# Fitting an antibody to a mixed polar and hydrophobic surface

The site on this Regulator of ribonuclease activity B domain-containing protein, from Pseudomonadota, poses a problem of mixed chemistry. Its strands carry carboxylates beside aliphatic side chains and glycines, and a neighbouring helix sets leucines among charged and polar residues. An antibody Fv has to cover the greasy parts without stranding polar groups away from water. All structures and outcomes here come from prediction, not measurement, and real binding may differ.

Target: MAVLDVLIATAVSDTDLLRKLDAQGDRFSVPRDVEFLLKSPSADKATVVADFINDHQYGVAIAQGSEDSPSVLVVVNMAIEQHAIQSVSGFMACVCELFGLDYDGWGCVVQAART

Starting Fv: VH: EVQLVESGGGLVQPGGSLRLSCAASGFFVRSSYINWVRQAPGKGLEWVGEIRDRASGGTTHYAESVKGRFTISRDDSKNSLYLQMNSLKTEDTAVYYCARRFLWWDVEDGAGYGLDPWGQGTTVTVSS VL: DIVMTQTPLSLSVTPGQPASISCKSSQSFSESNAELYFNWVLQKPGQSPQRLIYEVSKRDSGVPDRFSGSGSGTDFTLKISRVEAEDVGVYYCMQGLGFVTFGQGTKLEIK

A model of the two together, with the target as the first chain:
Amino acid sequence: MAVLDVLIATAVSDTDLLRKLDAQGDRFSVPRDVEFLLKSPSADKATVVADFINDHQYGVAIAQGSEDSPSVLVVVNMAIEQHAIQSVSGFMACVCELFGLDYDGWGCVVQAART
Amino acid sequence: EVQLVESGGGLVQPGGSLRLSCAASGFFVRSSYINWVRQAPGKGLEWVGEIRDRASGGTTHYAESVKGRFTISRDDSKNSLYLQMNSLKTEDTAVYYCARRFLWWDVEDGAGYGLDPWGQGTTVTVSS
Amino acid sequence: DIVMTQTPLSLSVTPGQPASISCKSSQSFSESNAELYFNWVLQKPGQSPQRLIYEVSKRDSGVPDRFSGSGSGTDFTLKISRVEAEDVGVYYCMQGLGFVTFGQGTKLEIK
């Protein structure tokens, strides 16, 4: 998959998720912990990427998973307005392309304005 | 994969104390609501308490039956939470579960509201 | 506290026949997307509870299409169109509008 195709697919997935959160009544401007999942081919590479993310304060990262299915879980406390979330999600996708990981997207707890 | 694992159950005398642990993998406990639910032998499910995500203030809440005796805490560095149980009574005898309350992710995982996943449970027996 | 009341508390069903479980809430789910917080939970013998149905009617991953949830307001129903031996267990309704509360449970057995 060409790099451009990956980045376009990522942006489409981000928009689709924002639409689902909007349908649940999410207030995008409310900061929350957003989790990003980066699937790794090896535990060593997951550790390298997690250390990189932690060392440069792009988020809080944990290398995790089994030896056959390693990953990096990254948390960023942020609002999810479209510009903000697409920029951070795009960064995670780019890191995955540069280090040979597979970007699996993001998620969060809905921050709905009730009553 | 998202997982919760409870530990720390055992046999304890009335008036004693015990600390349960709930270790998470595949998500950050600080970013989720985590609930404790118990089940006495031959009985239904009873909610015990919850700890909320850090962004929502990290507040703790308890069932009236345990308020003042049980305390939920979180250790972000170990991605774990704890249930400290003091002044234990025989009616506290149960299997104790931790369960994640709702996390919205991409369409295949974390959809909808409710308790998912549940841990395997840890047994607490309070008897003389 | 929101009270969830299940009927029946026990069900004995011949394989292949339908089953129906009712849950009544002391508080209406009719406002503010409240139905998002209504769930059905299944505990099979010797296992931990597992989410079965969320958002009133949405089946969790791996749940067969013979399970269906419906309802609104204060009245909710779980139906199994054709009961199989593997459906044995205790079914709980659950609300998350406030702090979590469960129904009493309905034990499903095979005749």

Antibody residues carry H: or L: for the heavy or light chain, and target residues have no prefix. Numbering is sequential along each chain. Each design is built on, and compared with, the best so far, called the reference.

## The flanks of the site

H:G26Q/L:L36N is predicted to weaken binding. In the starting Fv, H:Gly26 hydrogen-bonds through its backbone to Gln64, and L:Leu36 rests against Gln24. Glutamine restricts the backbone more than glycine, and asparagine offers less hydrophobic surface than leucine, but the design has no reliable pose to show whether either matters.

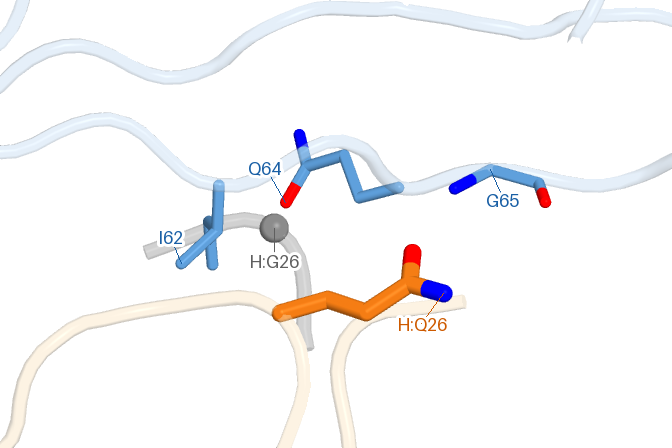
H:G26Q near Ile62, Gln64 and Gly65, with the old side chain gray, the new one orange and target residues blue. In every panel, a dashed line is a polar contact in that particular model; the description keeps to bonds found in a majority of the models.

H:D53G/L:L36I also comes out behind in the prediction. H:Asp53 only grazes Gln111 in the reference, and isoleucine keeps position L:36 hydrophobic while moving its branch point. A looser CDR-H2 or a poorer fit against Gln24 could be responsible, though the modelled complex is too uncertain to say.

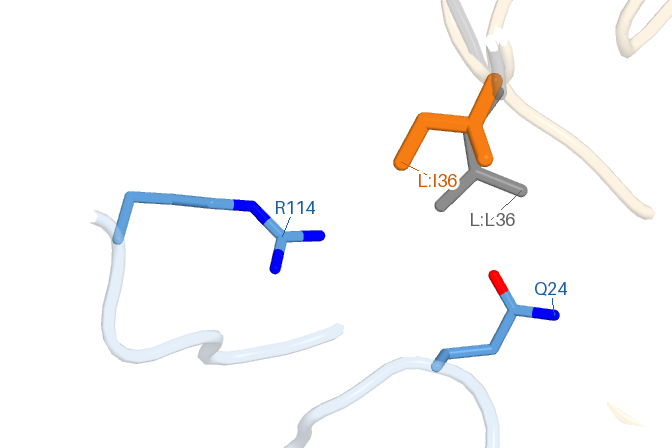
L:L36I, laid onto the reference pose, with Gln24 and Arg114.

## CDR-H1 and its surroundings

H:Y33I is predicted to strengthen binding greatly. The tyrosine has no steady contact with the target, whereas H:Ile33 packs against Val109. The pose shifts: H:Asp53 also reaches Val109, both it and H:Ser56 hydrogen-bond to Gln111, and H:Phe28 leaves Val74. The smaller aliphatic side chain probably lets the heavy chain settle against this target loop. This design becomes the reference.

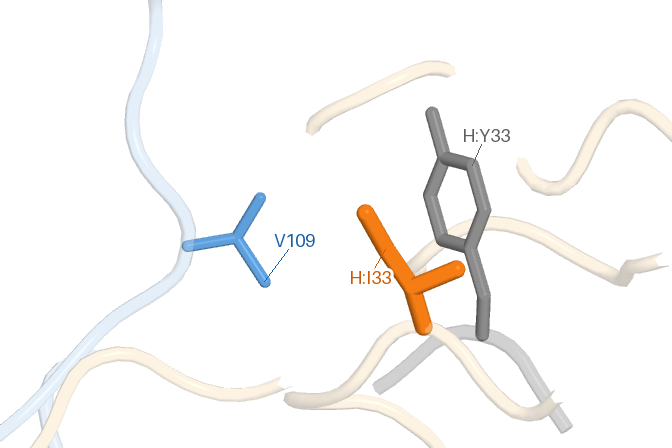
H:Y33I beside Val109.

With H:V107N/L:L36N, predicted affinity decreases sharply. Position H:107 is at the fringe before and after, brushing Ser13. L:Asn36 gives up the leucine's packing on Gln24 and only skims Lys20. Elsewhere, the H:Arg100 salt bridge to Glu35 and the L:Ser32 backbone hydrogen bond to Gln24 disappear, while H:Asp109 approaches the like-charged Asp104. The damage seems widely spread and cannot be assigned to one substitution.

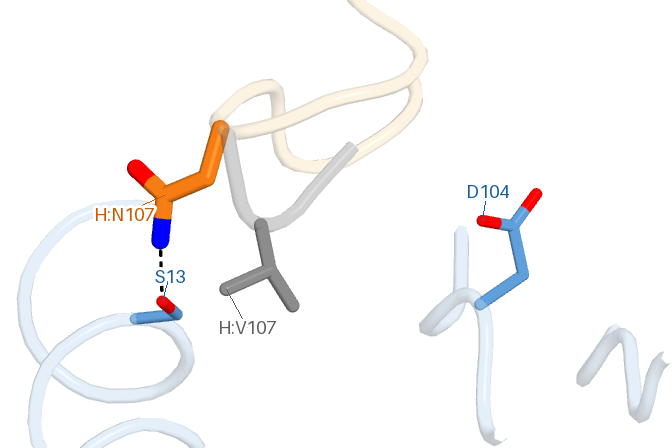
H:V107N with Ser13 and Asp104.

H:S31H/H:I33W is expected to be a much weaker binder. In the reference, H:Ser31 fits against Asp33 and Glu35 and hydrogen-bonds to the latter, while H:Ile33 meets Val109. No dependable pose emerges with the two rings. Crowding is plausible, and would agree with isoleucine outperforming tyrosine at H:33.

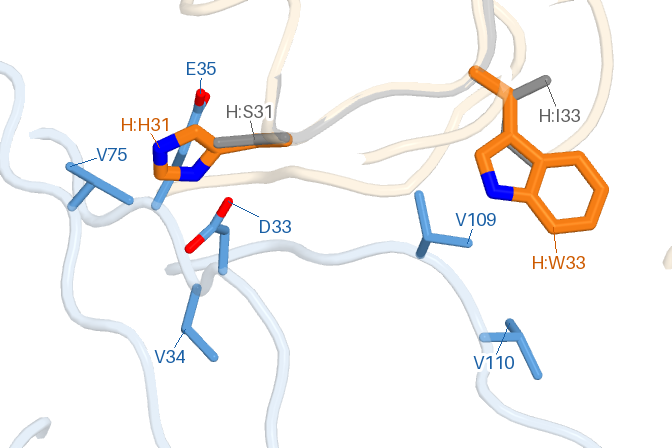
H:S31H/H:I33W, laid onto the reference pose, with Asp33, Glu35, Val75 and Val109.

## CDR-H3 along the Asp104–Cys108 strand

H:F102L falls far behind in the prediction. H:Phe102 lies over Glu35, Gly107 and Cys108, and with leucine the Fv cannot be placed with confidence. Glycine leaves the strand's backbone exposed, and a flat ring probably covers such a surface better than a branched chain can. Hydrophobicity alone does not seem to suffice.

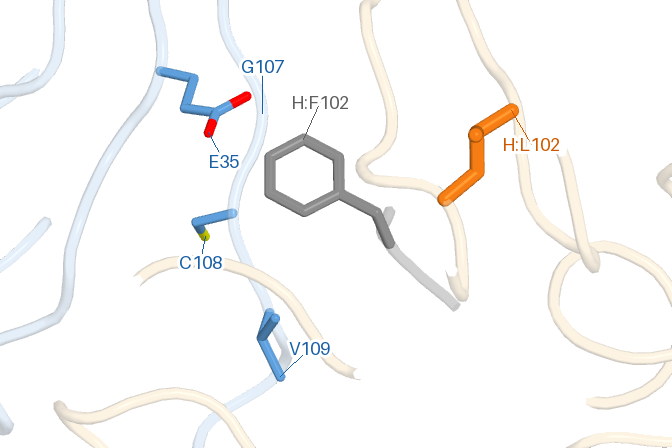
H:F102L with Glu35, Gly107, Cys108 and Val109.

H:D53I/H:W105M is predicted to weaken binding severely. H:Asp53 touches Val109 and forms a hydrogen bond to Gln111 that an isoleucine side chain cannot make. H:Trp105 leans on Leu17 and pairs its backbone with that of Trp106. Methionine could in principle do both, which casts suspicion on H:53, but the new pose is unreliable and the substitutions are not separated.

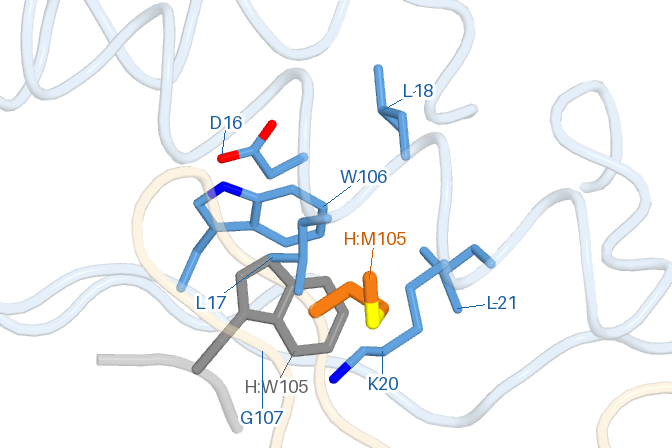
H:W105M, laid onto the reference pose, near Leu17, Lys20, Leu21 and Trp106.

H:W104L brings a large decrease in predicted affinity. The indole spans Glu35, Leu37 and the stretch from Gly105 to Gly107, whereas leucine makes only glancing contact with Leu17, Trp106 and Gly107. As at H:102, the likely explanation is that a shallow, glycine-rich surface needs a broad side chain.

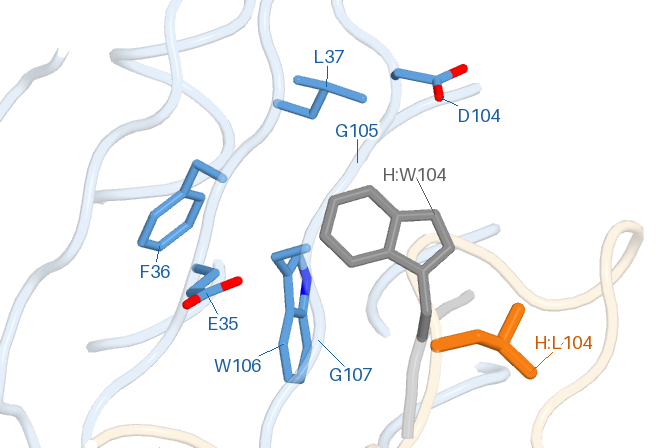
H:W104L with Glu35, Leu37, Gly105, Trp106 and Gly107.

H:W105N/H:D106S comes out ahead in the prediction. H:Asn105 keeps the Leu17 contact and the backbone pairing with Trp106, and adds hydrogen bonds to the side chain and backbone of Ser13. H:Asp106 sits close to Asp104, carboxylate against carboxylate, and serine replaces that repulsion with a hydrogen bond. L:Leu36 also gains contact with Lys20. Either substitution could account for the improvement, and both are carried forward.

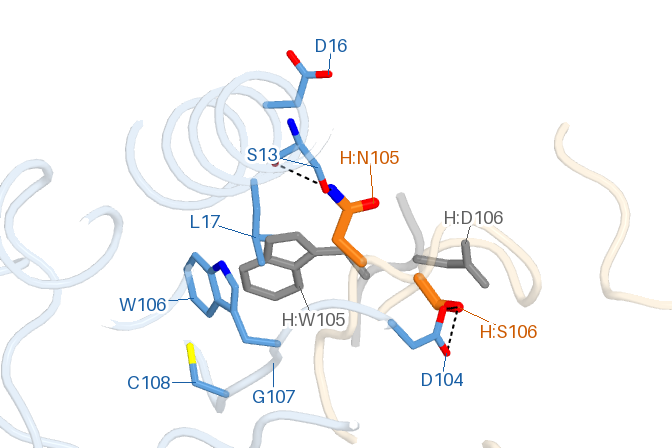
H:W105N/H:D106S with Ser13, Leu17, Asp104 and Trp106.

## The sheet around Asp33 and Glu35, and the adjoining helix

H:F28L/H:I34M is expected to be a stronger binder. H:Leu28 keeps the backbone hydrogen bond to Glu35 and the contact with Val75, but does not reach Ile62 and Leu73 as phenylalanine does. Neither residue at H:34 engages the target steadily. The contacts do not explain the gain, though methionine might alter how the loop is supported from within. The pair joins the reference.

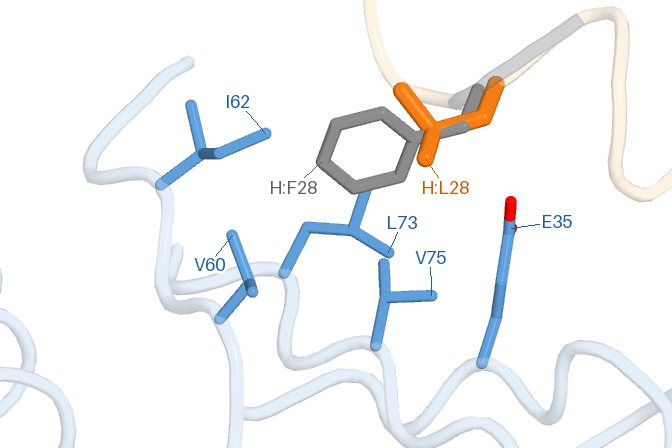
H:F28L with Glu35, Ile62, Leu73 and Val75.

Predicted affinity decreases with H:R54T/H:L103F. Threonine loses the arginine's salt bridge to Asp33. H:Phe103 does what leucine does, touching Leu17 and Leu21 and pairing backbone to backbone with Cys108. New hydrogen bonds from H:Ser31 to Asp33 and from H:Trp104 to Asp104 evidently do not compensate. The missing charge pair is the visible cost, but the larger ring may also fit the helix less well.

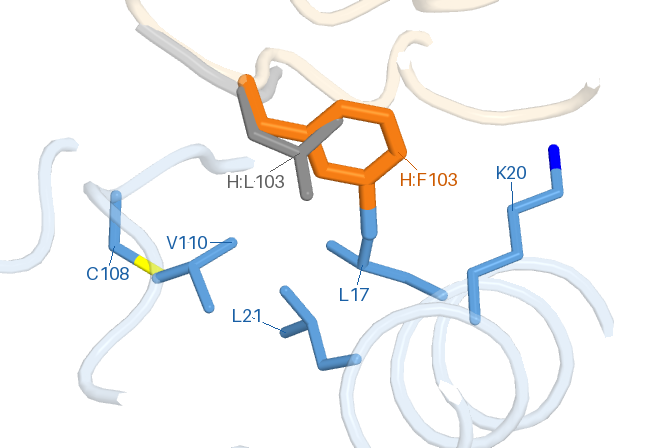
H:L103F with Leu17, Leu21 and Cys108.

H:R100Y/H:L103I comes out far behind in the prediction, with no trustworthy pose. Tyrosine cannot reproduce the salt bridge from H:Arg100 to Glu35. Isoleucine branches next to the main chain, which might disturb the pairing with Cys108 or the fit against Leu17 and Leu21. Their shares of the loss are unknown.

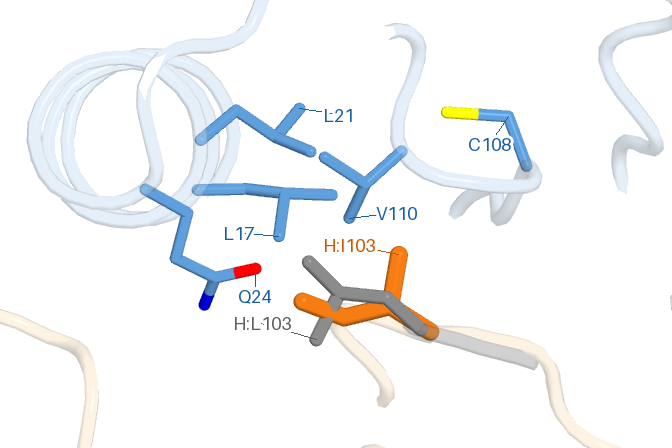
H:L103I with Leu17, Leu21, Gln24 and Cys108.

H:S31V/L:Y37L is predicted to weaken binding. Each substitution removes a hydroxyl. H:Val31 packs against Asp33, Glu35 and Val75 but lacks the serine's hydrogen bond to Glu35, and L:Leu37 touches Gln24 without the tyrosine's hydrogen bond. H:Leu28 gains Ile62, yet CDR-H2 loses its links to Gln111, Asp33 and Arg32. Extra packing appears to be a poor exchange for these interactions.

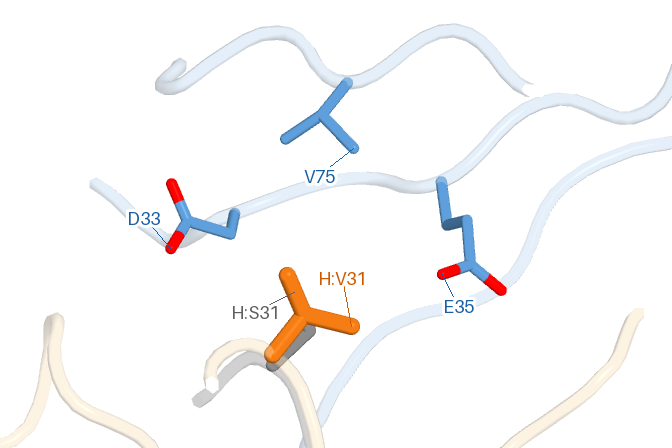
H:S31V with Asp33, Glu35 and Val75.

H:R54Y/H:W104Y leaves predicted affinity about the same, so the reference stands. The salt bridge from H:54 to Asp33 goes, as does that from L:Glu35 to Arg19. H:Tyr104 still covers Leu37 and Trp106, and although it leaves Gly107, it hydrogen-bonds to Asp104 and the Gly105 backbone. H:Ser31 also picks up Asp33. Gains and losses may cancel, and the contrast with leucine suggests that H:104 needs a ring more than tryptophan specifically.

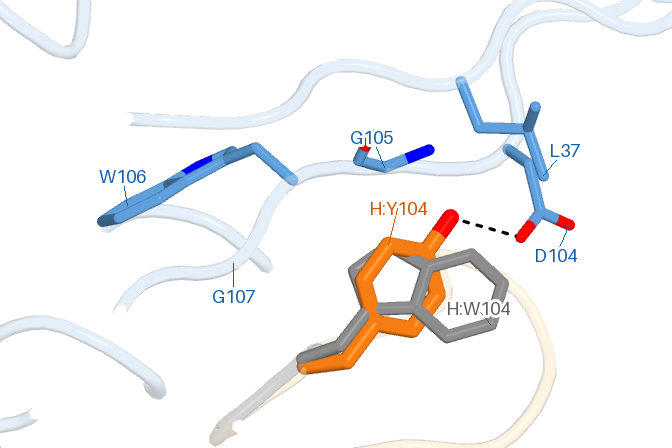
H:W104Y with Leu37, Asp104, Gly105 and Trp106.

H:L28F/L:E31G is expected to be a weaker binder. The restored phenylalanine regains Ile62 and Leu73, so again more contact here does not bring a better result. Position L:31 has no steady target contact either way, but the nearby L:Glu35 loses its salt bridge to Arg19, perhaps because glycine loosens CDR-L1. That second substitution prevents a clean comparison of leucine with phenylalanine.

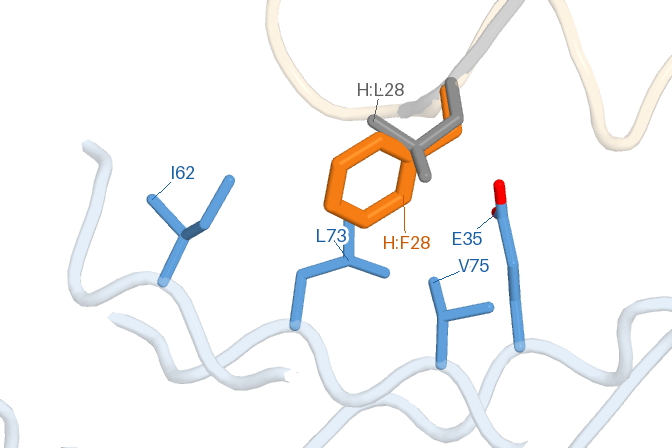
H:L28F with Glu35, Ile62, Leu73 and Val75.

## CDR-L1 at Lys20 and Gln24

L:L36Y decreases predicted affinity. Leucine lies against Lys20 and Gln24, whereas tyrosine keeps Gln24 and trades Lys20 for Val110. H:Tyr113 then loses both its packing on Val110 and its hydrogen bond to that residue's backbone, and L:Asn33 loses its hydrogen bond to Gln24. The longer side chain seems to win its new contact by displacing well-placed neighbours.

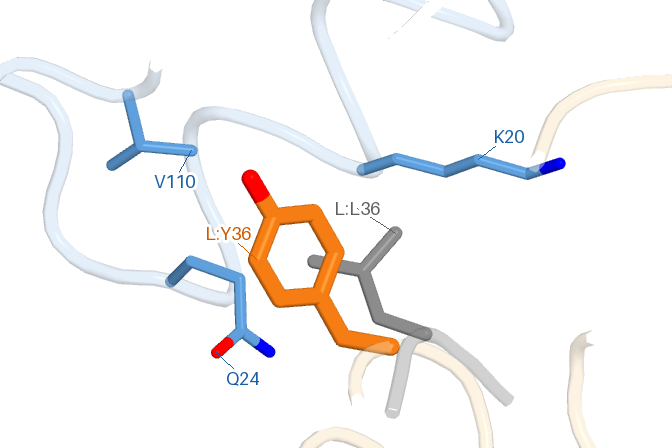
L:L36Y with Lys20, Gln24 and Val110.

## The whole interface

The best design carries H:F28L/H:Y33I/H:I34M/H:W105N/H:D106S. It is expected to be a much stronger binder than the starting Fv, and its interface is modelled with confidence.

Final Fv: VH: EVQLVESGGGLVQPGGSLRLSCAASGFLVRSSIMNWVRQAPGKGLEWVGEIRDRASGGTTHYAESVKGRFTISRDDSKNSLYLQMNSLKTEDTAVYYCARRFLWNSVEDGAGYGLDPWGQGTTVTVSS VL: DIVMTQTPLSLSVTPGQPASISCKSSQSFSESNAELYFNWVLQKPGQSPQRLIYEVSKRDSGVPDRFSGSGSGTDFTLKISRVEAEDVGVYYCMQGLGFVTFGQGTKLEIK

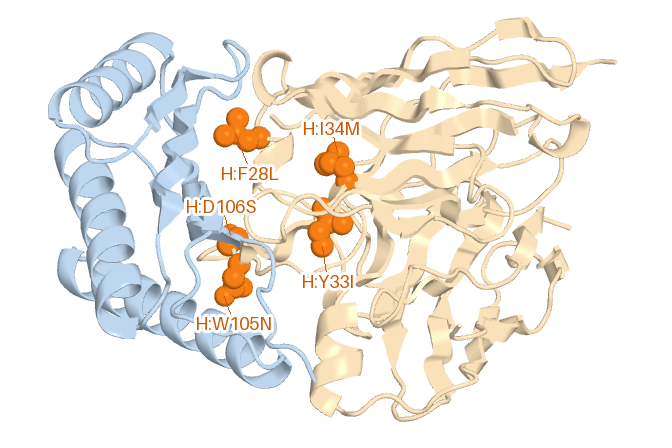
The final complex, with the target pale blue, the Fv pale orange and side chains that differ from the start as orange spheres.

The predictions favor a CDR-H3 that pairs its backbone with Trp106 and Cys108, lays aromatic rings at H:102 and H:104 over the glycine-rich strand, and sets H:Leu103 against Leu17 and Leu21. They also favor a compact aliphatic residue at H:33 against Val109. The evidence is clearest for H:33, H:102 and H:104, where single substitutions have large effects.

Around this core, the favored designs give polar groups a partner: H:Asn105 for Ser13, H:Ser106 for Asp104, H:Arg100 and H:Ser31 for Glu35, H:Asp53 for Gln111 and L:Tyr37 for Gln24. These preferences rest on paired substitutions and are less certain, and the H:Arg54 salt bridge appears dispensable when other contacts compensate. At L:36, no design with a replacement matches leucine.

The predictions argue against leucine in place of the central rings, acidic side chains near Asp104, bulky rings at H:33 or L:36, and extra packing bought at the cost of existing hydrogen bonds.